Mutating a minibinder against an Erysipelotrichaceae DUF3794 protein

The target is a DUF3794 domain-containing protein from Erysipelotrichaceae.

Target sequence: MLDCTELVTHCHKVYDANTRQNKIVTKLIENVSWFREERCVQSDKQISTADIVKVRIPLTKRDNVPQIAKGDILIHGKVEIEGLTLGELRKEYPDSMEVQSVTYNIHSNSYSRHIRCSGI

Starting binder sequence: SVYMELRRLAKELLRIARELRRLREAGASQEEKERVRAELRRVKDEIIRLMKEAGIKKSEEEVRNEMHFIMQNGGNEDRLARRLLQQ

Backbone model:
Amino acid sequence: MLDCTELVTHCHKVYDANTRQNKIVTKLIENVSWFREERCVQSDKQISTADIVKVRIPLTKRDNVPQIAKGDILIHGKVEIEGLTLGELRKEYPDSMEVQSVTYNIHSNSYSRHIRCSGI
Amino acid sequence: SVYMELRRLAKELLRIARELRRLREAGASQEEKERVRAELRRVKDEIIRLMKEAGIKKSEEEVRNEMHFIMQNGGNEDRLARRLLQQ
Repeated sequence: MLDCTELVTHCHKVYDANTRQNKIVTKLIENVSWFREERCVQSDKQISTADIVKVRIPLTKRDNVPQIAKGDILIHGKVEIEGLTLGELRKEYPDSMEVQSVTYNIHSNSYSRHIRCSGI
Repeated sequence: SVYMELRRLAKELLRIARELRRLREAGASQEEKERVRAELRRVKDEIIRLMKEAGIKKSEEEVRNEMHFIMQNGGNEDRLARRLLQQ
């Protein structure tokens, strides 16, 4: 298991019925691992590259399971988003990823429980 | 009063947030934006400290999310102050 010593800022939309608007809610998640992997994709006429970010969030030291879904943004580090939309966040903070898959491993024994997120 | 102090700080928060938005739109350097971010952070911290001293039971995370919401939606200082005091 990778050392989980890093921080991420989890950003997601929540509908606020009082204002009839979506708002962006952030939560700092501590003790995660953040790994950026460059992947090469070959086609008939081109080689392209894409970065994939993998985040592991151990659950052994947490009272609550973070709720992360496809389309959420994870920003590497502790970040105050200062009124940005999710789209603006990707441009302002390139060391970030949009979540494309989430796996909850919550049925194992307590020290191996975790969340795995990957995205671009 | 706590409301009046929160209102004053909220007004400053929104002024600084508008400055940061203008810098972003102008393509300012990360160094220029970071100076304004530091000012914004200081005001946010002062709001949180005031709320703790006043005995308001919102978590720091809740308070930061309320500030972000008002900055995103172009609210005013009275609206932020009322939302922060709402139990």

Every structure and binding effect here is predicted by computer, not measured.

1. Does E61P+N65E+H68A+M71Y weaken or strengthen the binder's grip on the target? It is predicted to weaken it relative to the baseline, the best design so far, which here is the starting binder. All four sites lie in binder helix 3, where E61 forms a salt bridge with target K27, N65 hydrogen-bonds to target T26, H68 nestles among target I24, I81, G83 and L84, and M71 rests on target E82. The variant cannot be placed reliably, so its contacts are unknown. Proline may disturb the helix, but no one mutation can be blamed.

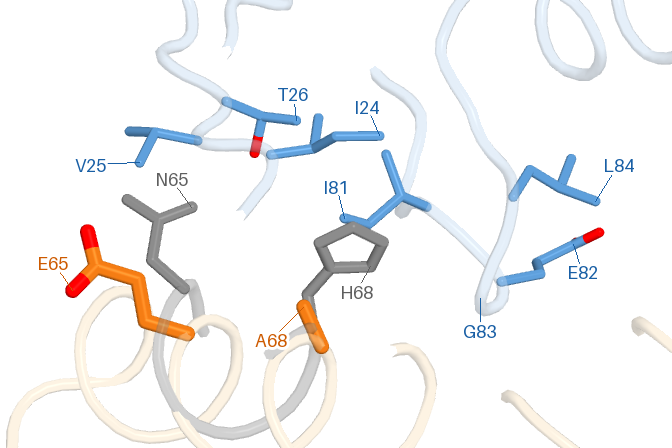
H68A and N65E near target I24 to T26 and I81 to L84, with old side chains gray, new ones orange and target residues blue. In every panel, a dashed line is a polar contact in that particular model; only those that persist from model to model count as bonds in the text.

2. Which binds more strongly, L20R+K44Y+N65Y+Q72H or the baseline? The baseline is predicted to be stronger. Its L20 lies against target E82, K44 pairs with target E80, N65 bonds to target T26 and Q72 touches target G83. The variant has no dependable binding mode. Lost charge at position 44 and crowding by the new rings are both possible causes.

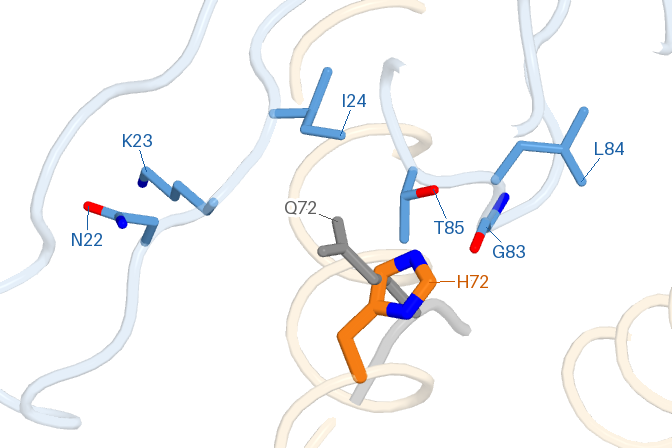
Q72H overlaid on the baseline pose, near target N22 to I24 and G83 to T85.

3. Does K33N+E61N compromise recognition of the target? Yes, predicted recognition suffers. Binder K33 forms a salt bridge with target E92, as binder E61 does with target K27. Short, neutral asparagine can reproduce neither pairing, which is a plausible explanation, although the variant's position on the target is too uncertain to confirm it.

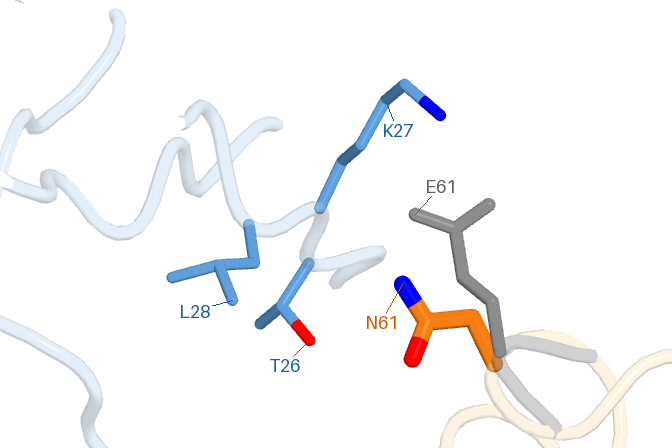
E61N overlaid on the baseline pose, beside target T26, K27 and L28.

4. Should K11E be considered a downgrade from the baseline? No, it is predicted to be essentially a lateral move. Position 11, in binder helix 1, makes no lasting target contact with either charge. Elsewhere, binder R24 loses its salt bridge to target E92 at no evident cost. The mutation is not kept in this round.

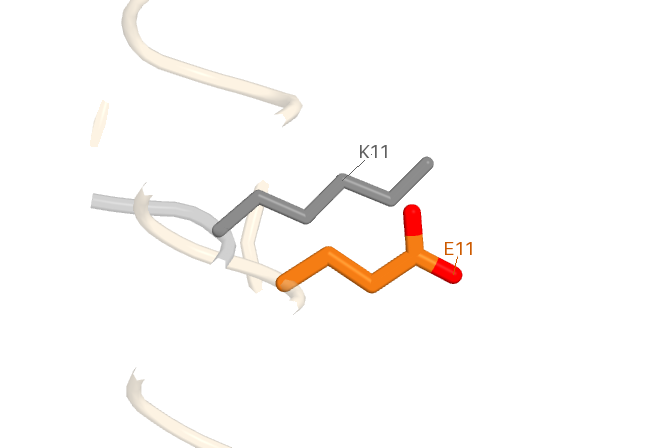
K11E, with no target residue near enough to be drawn.

5. Does R24I+R37Q+F69L+M71N loosen or tighten the grip? It loosens the modelled grip. Binder R24 and R37 each pair with target E82 and E92, while F69 lies against target T19 and K23, and M71 against target E82. No trustworthy arrangement emerges for the variant. Removing positive charge opposite an acidic patch probably hurts, though the other mutations may contribute.

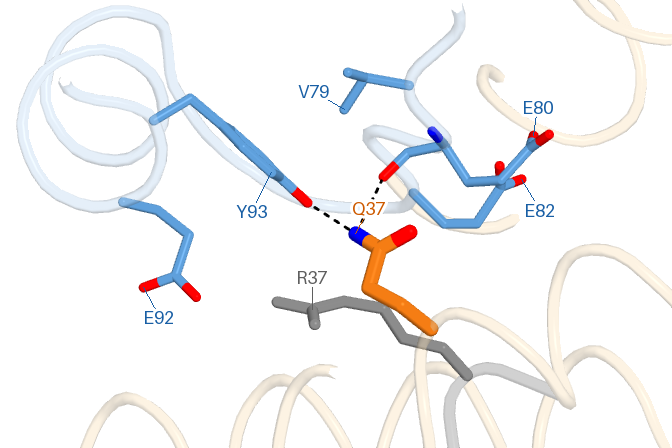
R37Q with target V79, E80, E82, E92 and Y93.

6. How does R37K rank against the baseline in binding strength? The two look equivalent in the prediction. In binder helix 2, lysine still leans on target E82, gives up arginine's salt bridges to target E82 and E92, and gains a hydrogen bond to target Y93. Binder R64 also stops packing against target E80. Gains and losses seem to balance, and the baseline stays.

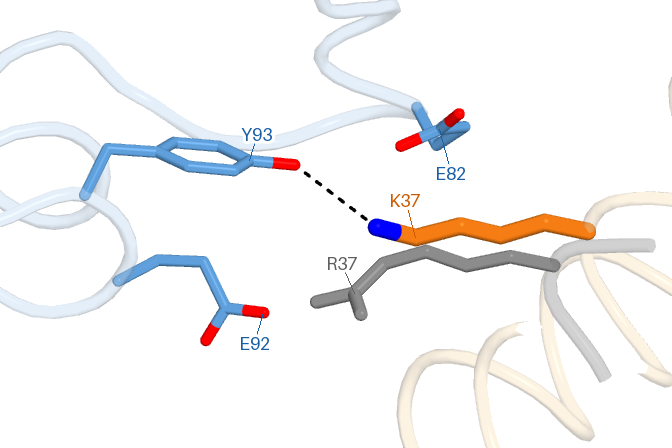
R37K with target E82, E92 and Y93.

7. Is recognition compromised by E61D+R64M+F69V+Q72M? Yes, according to the prediction. In the baseline, E61 and R64 pair with target K27 and E80 respectively, F69 covers target T19 and K23, and Q72 meets target G83. Methionine cannot replace arginine's charge, and aspartate and valine shorten the reach of their positions. Any of these could matter, but the variant's contacts are unresolved.

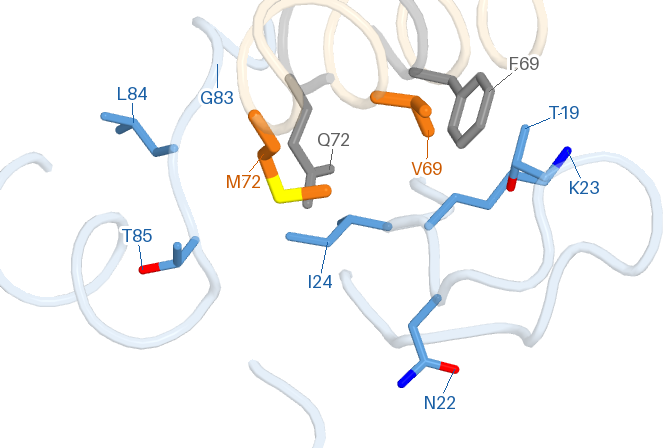
Q72M and F69V near target T19, N22 to I24 and G83 to T85.

8. Is Q30R+N73H a step down from the baseline? No, the computed result is a step sideways. Binder Q30 only grazes target E92, and R30 holds no steady contact. Binder N73 brushes target Q21, whereas H73 packs against it and hydrogen-bonds to the backbone of target N22. Perhaps offsetting this, binder R24 loses its salt bridge to target E92 and binder R64 its packing against target E80. Neither mutation is kept.

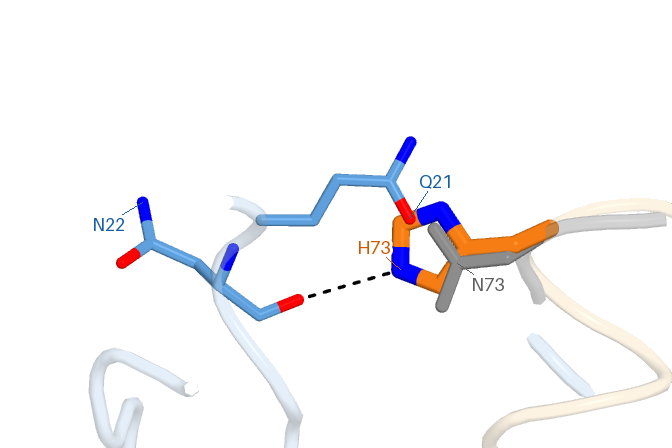
N73H beside target Q21 and N22.

9. Does E61H+H68W weaken or strengthen the hold on the target? It is expected to weaken it. E61H removes the negative partner of target K27. Binder H68 fits among target I24, I81, G83 and L84 and hydrogen-bonds to the G83 backbone, so tryptophan may be too large there. Without a reliable model of the complex, that remains an inference.

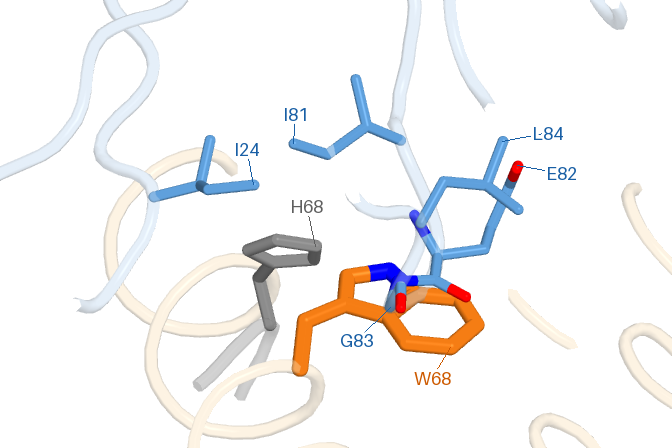
H68W overlaid on the baseline pose, with target I24 and I81 to L84.

10. Which is the stronger binder, R21E+R64H or the baseline? The prediction favors the baseline. Binder R21 only skims target G83 and E88, but glutamate there brings negative charge toward an acidic surface. Histidine, shorter and mostly neutral, is unlikely to preserve the salt bridge from binder R64 to target E80. The variant finds no convincing placement, and the two effects cannot be separated.

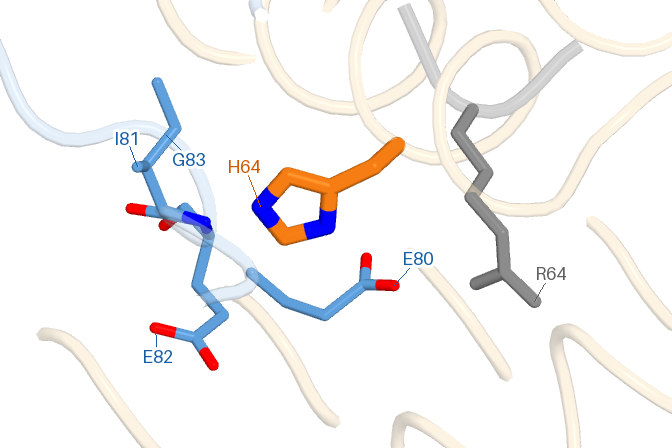
R64H overlaid on the baseline pose, with target E80 to G83.

11. Does E66F+R83M impair recognition? Yes, modelled recognition is impaired. Binder E66 has only glancing contact with target K23. Binder R83, in helix 4, pairs with target D16 but also sits near the like charge of target K23. Any relief from that repulsion may be outweighed by losing the salt bridge or the acid at position 66, though the variant's geometry is too uncertain to tell.

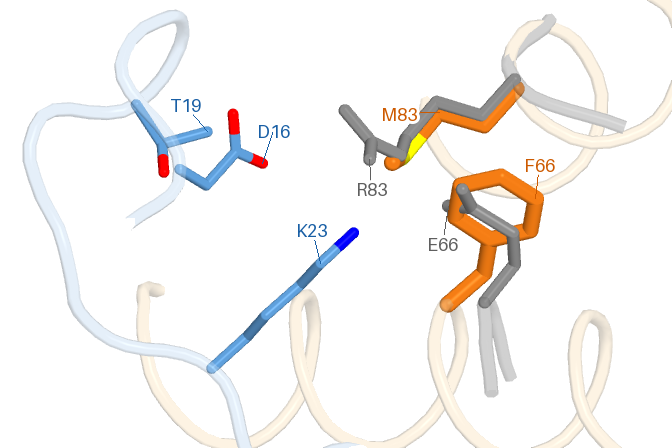
R83M and E66F overlaid on the baseline pose, with target D16, T19 and K23.

12. Should E61P+H68A+F69R+N73M count as a downgrade? Yes, it is a predicted downgrade, with no well-defined complex. As in round 1, proline replaces the partner of target K27, and alanine removes the ring beside target I24 and I81. F69R also puts positive charge where phenylalanine lay against target K23, while N73M alters a marginal contact with target Q21. The shared mutations are suspects, but neither is tested alone.

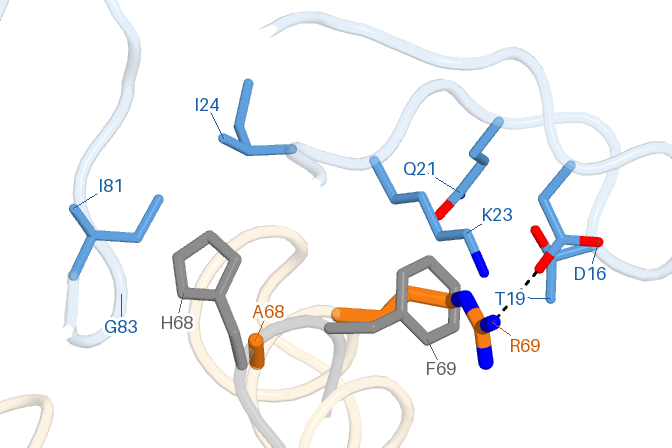
H68A and F69R with target D16, T19, Q21, K23, I24, I81 and G83.

13. Does H68N weaken or strengthen the grip? It strengthens the predicted grip and becomes the new baseline. Asparagine keeps the packing against target I81 but gives up histidine's contacts with target I24, G83 and L84, including the backbone hydrogen bond. Elsewhere, binder R37 gains a hydrogen bond to target Y93 and binder R41 settles against target E80, while binder R24 loses its salt bridge to target E92. The local losses do not explain the gain. Possibly the smaller polar side chain lets helix 2 seat better.

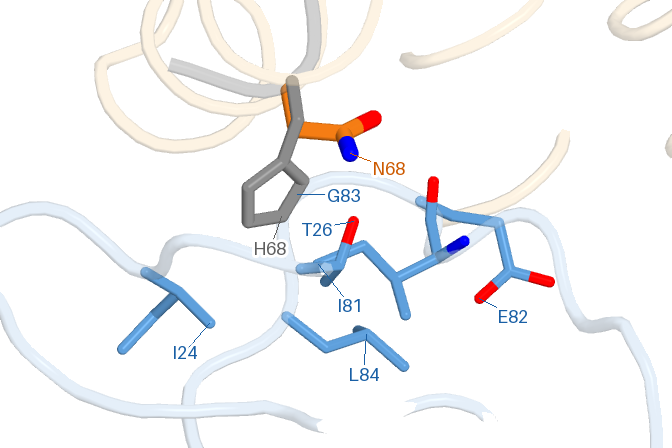
H68N with target I24, T26 and I81 to L84.

14. Which binds more strongly, N65T+L85A or the baseline? The variant appears stronger in the prediction, and both mutations are carried forward. Binder N65 touches target V25 and hydrogen-bonds to target T26, backbone included, whereas T65 rests on target K23. Binder E61 shifts its packing from target K27 to V25, and target Q21 gains packing from binder F69 and a hydrogen bond from binder N73. Binder position 85 has no lasting contact before or after. An adjustment of helix 3 around threonine is plausible, though a contribution from L85A cannot be excluded.

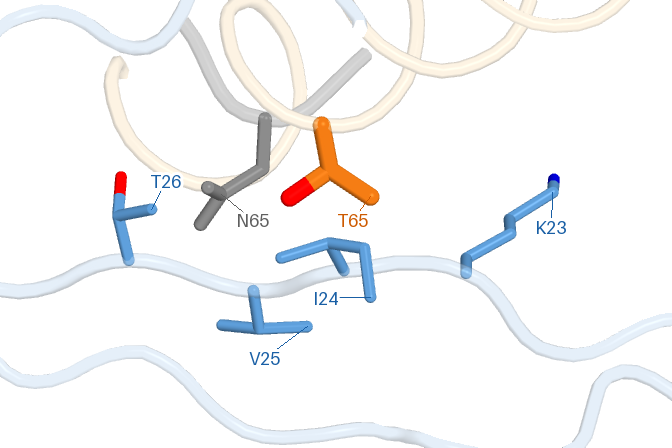
N65T alongside target K23 to T26.

15. Does R37V+R64Y compromise recognition? Yes, predicted recognition falls sharply. Binder R37 forms salt bridges with target E82 and E92 and both packs against and hydrogen-bonds to target Y93, while binder R64 pairs with target E80. The variant cannot be positioned with confidence. Stripping both positive charges from the face that meets these glutamates is a likely cause.

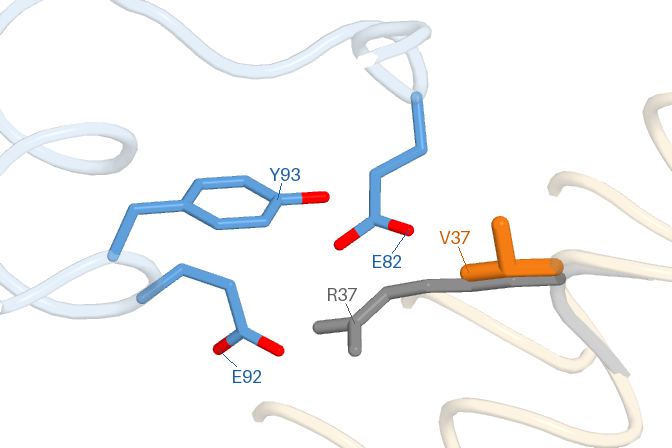
R37V overlaid on the baseline pose, with target E82, E92 and Y93.

16. Is R37S a downgrade from the baseline? Yes, it is computed to be one. Serine manages a hydrogen bond to target E82, but the salt bridges to target E82 and E92 and the contacts with target Y93 disappear. This lone mutation suggests that binder position 37 needs length and positive charge, which fits the tolerance of lysine in round 6.

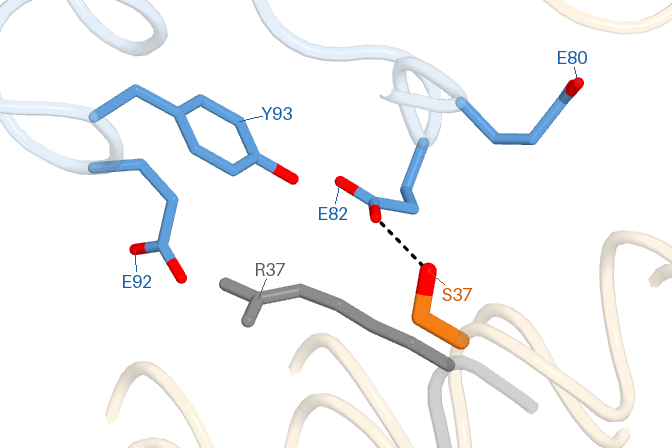
R37S with target E80, E82, E92 and Y93.

17. Does K11E+R37K+E39Q+N73R loosen or tighten the grip? It is predicted to tighten it, and all four mutations join the baseline. Binder K37 keeps the salt bridge to target E92 and the hydrogen bond to target Y93, loses the packing against Y93, and lies against target E82 without a salt bridge. Binder R73 retains the hydrogen bond to target Q21 and adds packing there. Binder positions 11 and 39 make no steady contact either way. K11E and R37K are each neutral in the starting design, which hints at N73R or E39Q, but the background differs and neither is isolated.

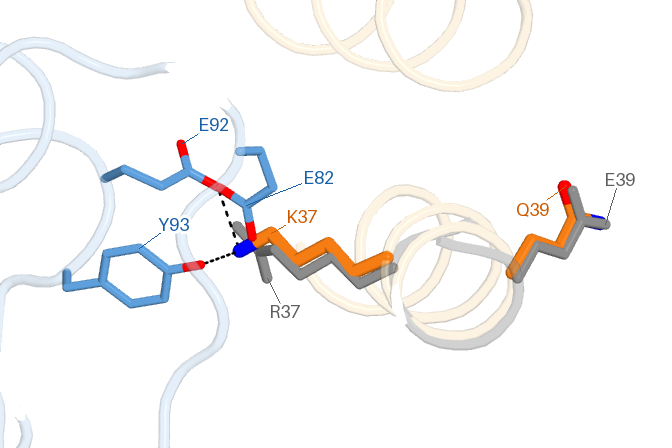
R37K and E39Q with target E82, E92 and Y93.

18. Ranked side by side, does T65Q or the baseline bind more strongly? The baseline does, by a wide predicted margin. Glutamine trades threonine's packing against target K23 for a hydrogen bond to the backbone of target T26, and binder Q72 gains one to the backbone of target N22. However, binder K37 loses its bond to target Y93, and binder R41 and K44 no longer pack against target E80. The longer side chain may engage the target's strand at the expense of the fit of helix 2.

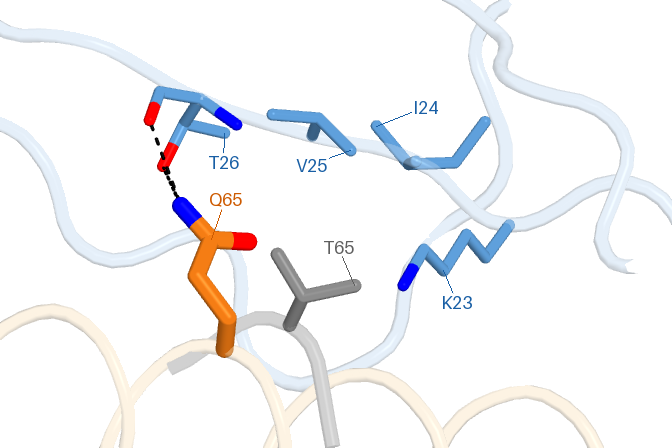
T65Q alongside target K23 to T26.

The best design is the baseline from round 17, carrying K11E+R37K+E39Q+N65T+H68N+N73R+L85A. It is predicted to bind far better than the start, with a confidently modelled interface.

Final binder sequence: SVYMELRRLAEELLRIARELRRLREAGASQEEKERVKAQLRRVKDEIIRLMKEAGIKKSEEEVRTEMNFIMQRGGNEDRLARRLAQQ

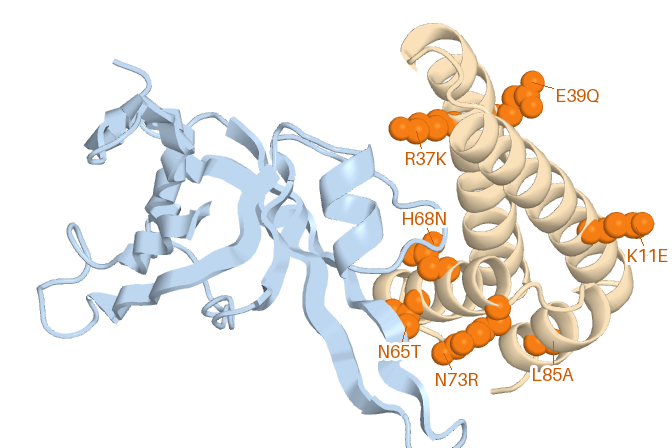
The final complex, with the target pale blue, the binder pale orange and side chains that differ from the start as orange spheres.

The predictions favor a binder that offers long, positive side chains to the acidic patch formed by target E80 and E82, in a loop, and E92, in a helix. Binder R24, K33, K37, K44 and R64 supply the salt bridges, R41 packs against target E80, and hydrophobic L20, L40 and M71 lie against target E82. Binder position 37 has the most direct evidence: arginine or lysine serves, while serine falls short.

Along helix 3, the predictions favor compact polar residues at binder positions 65 and 68, with threonine against target K23 and asparagine against target I81. The target's strand from Q21 to V25 is also met by the binder's aromatic F69, long polar R73 and acidic E61 and E66, the last pairing with target K23, although none of these is tested alone.

The modelled results argue against removing positive charge opposite the acidic patch and against glutamine at position 65. More tentatively, they disfavor proline in helix 3 and large rings at 65 or 68. A new hydrogen bond is no guarantee of improvement: the favored design gives up backbone bonds to target T26 and G83, apparently for a better fit across both surfaces.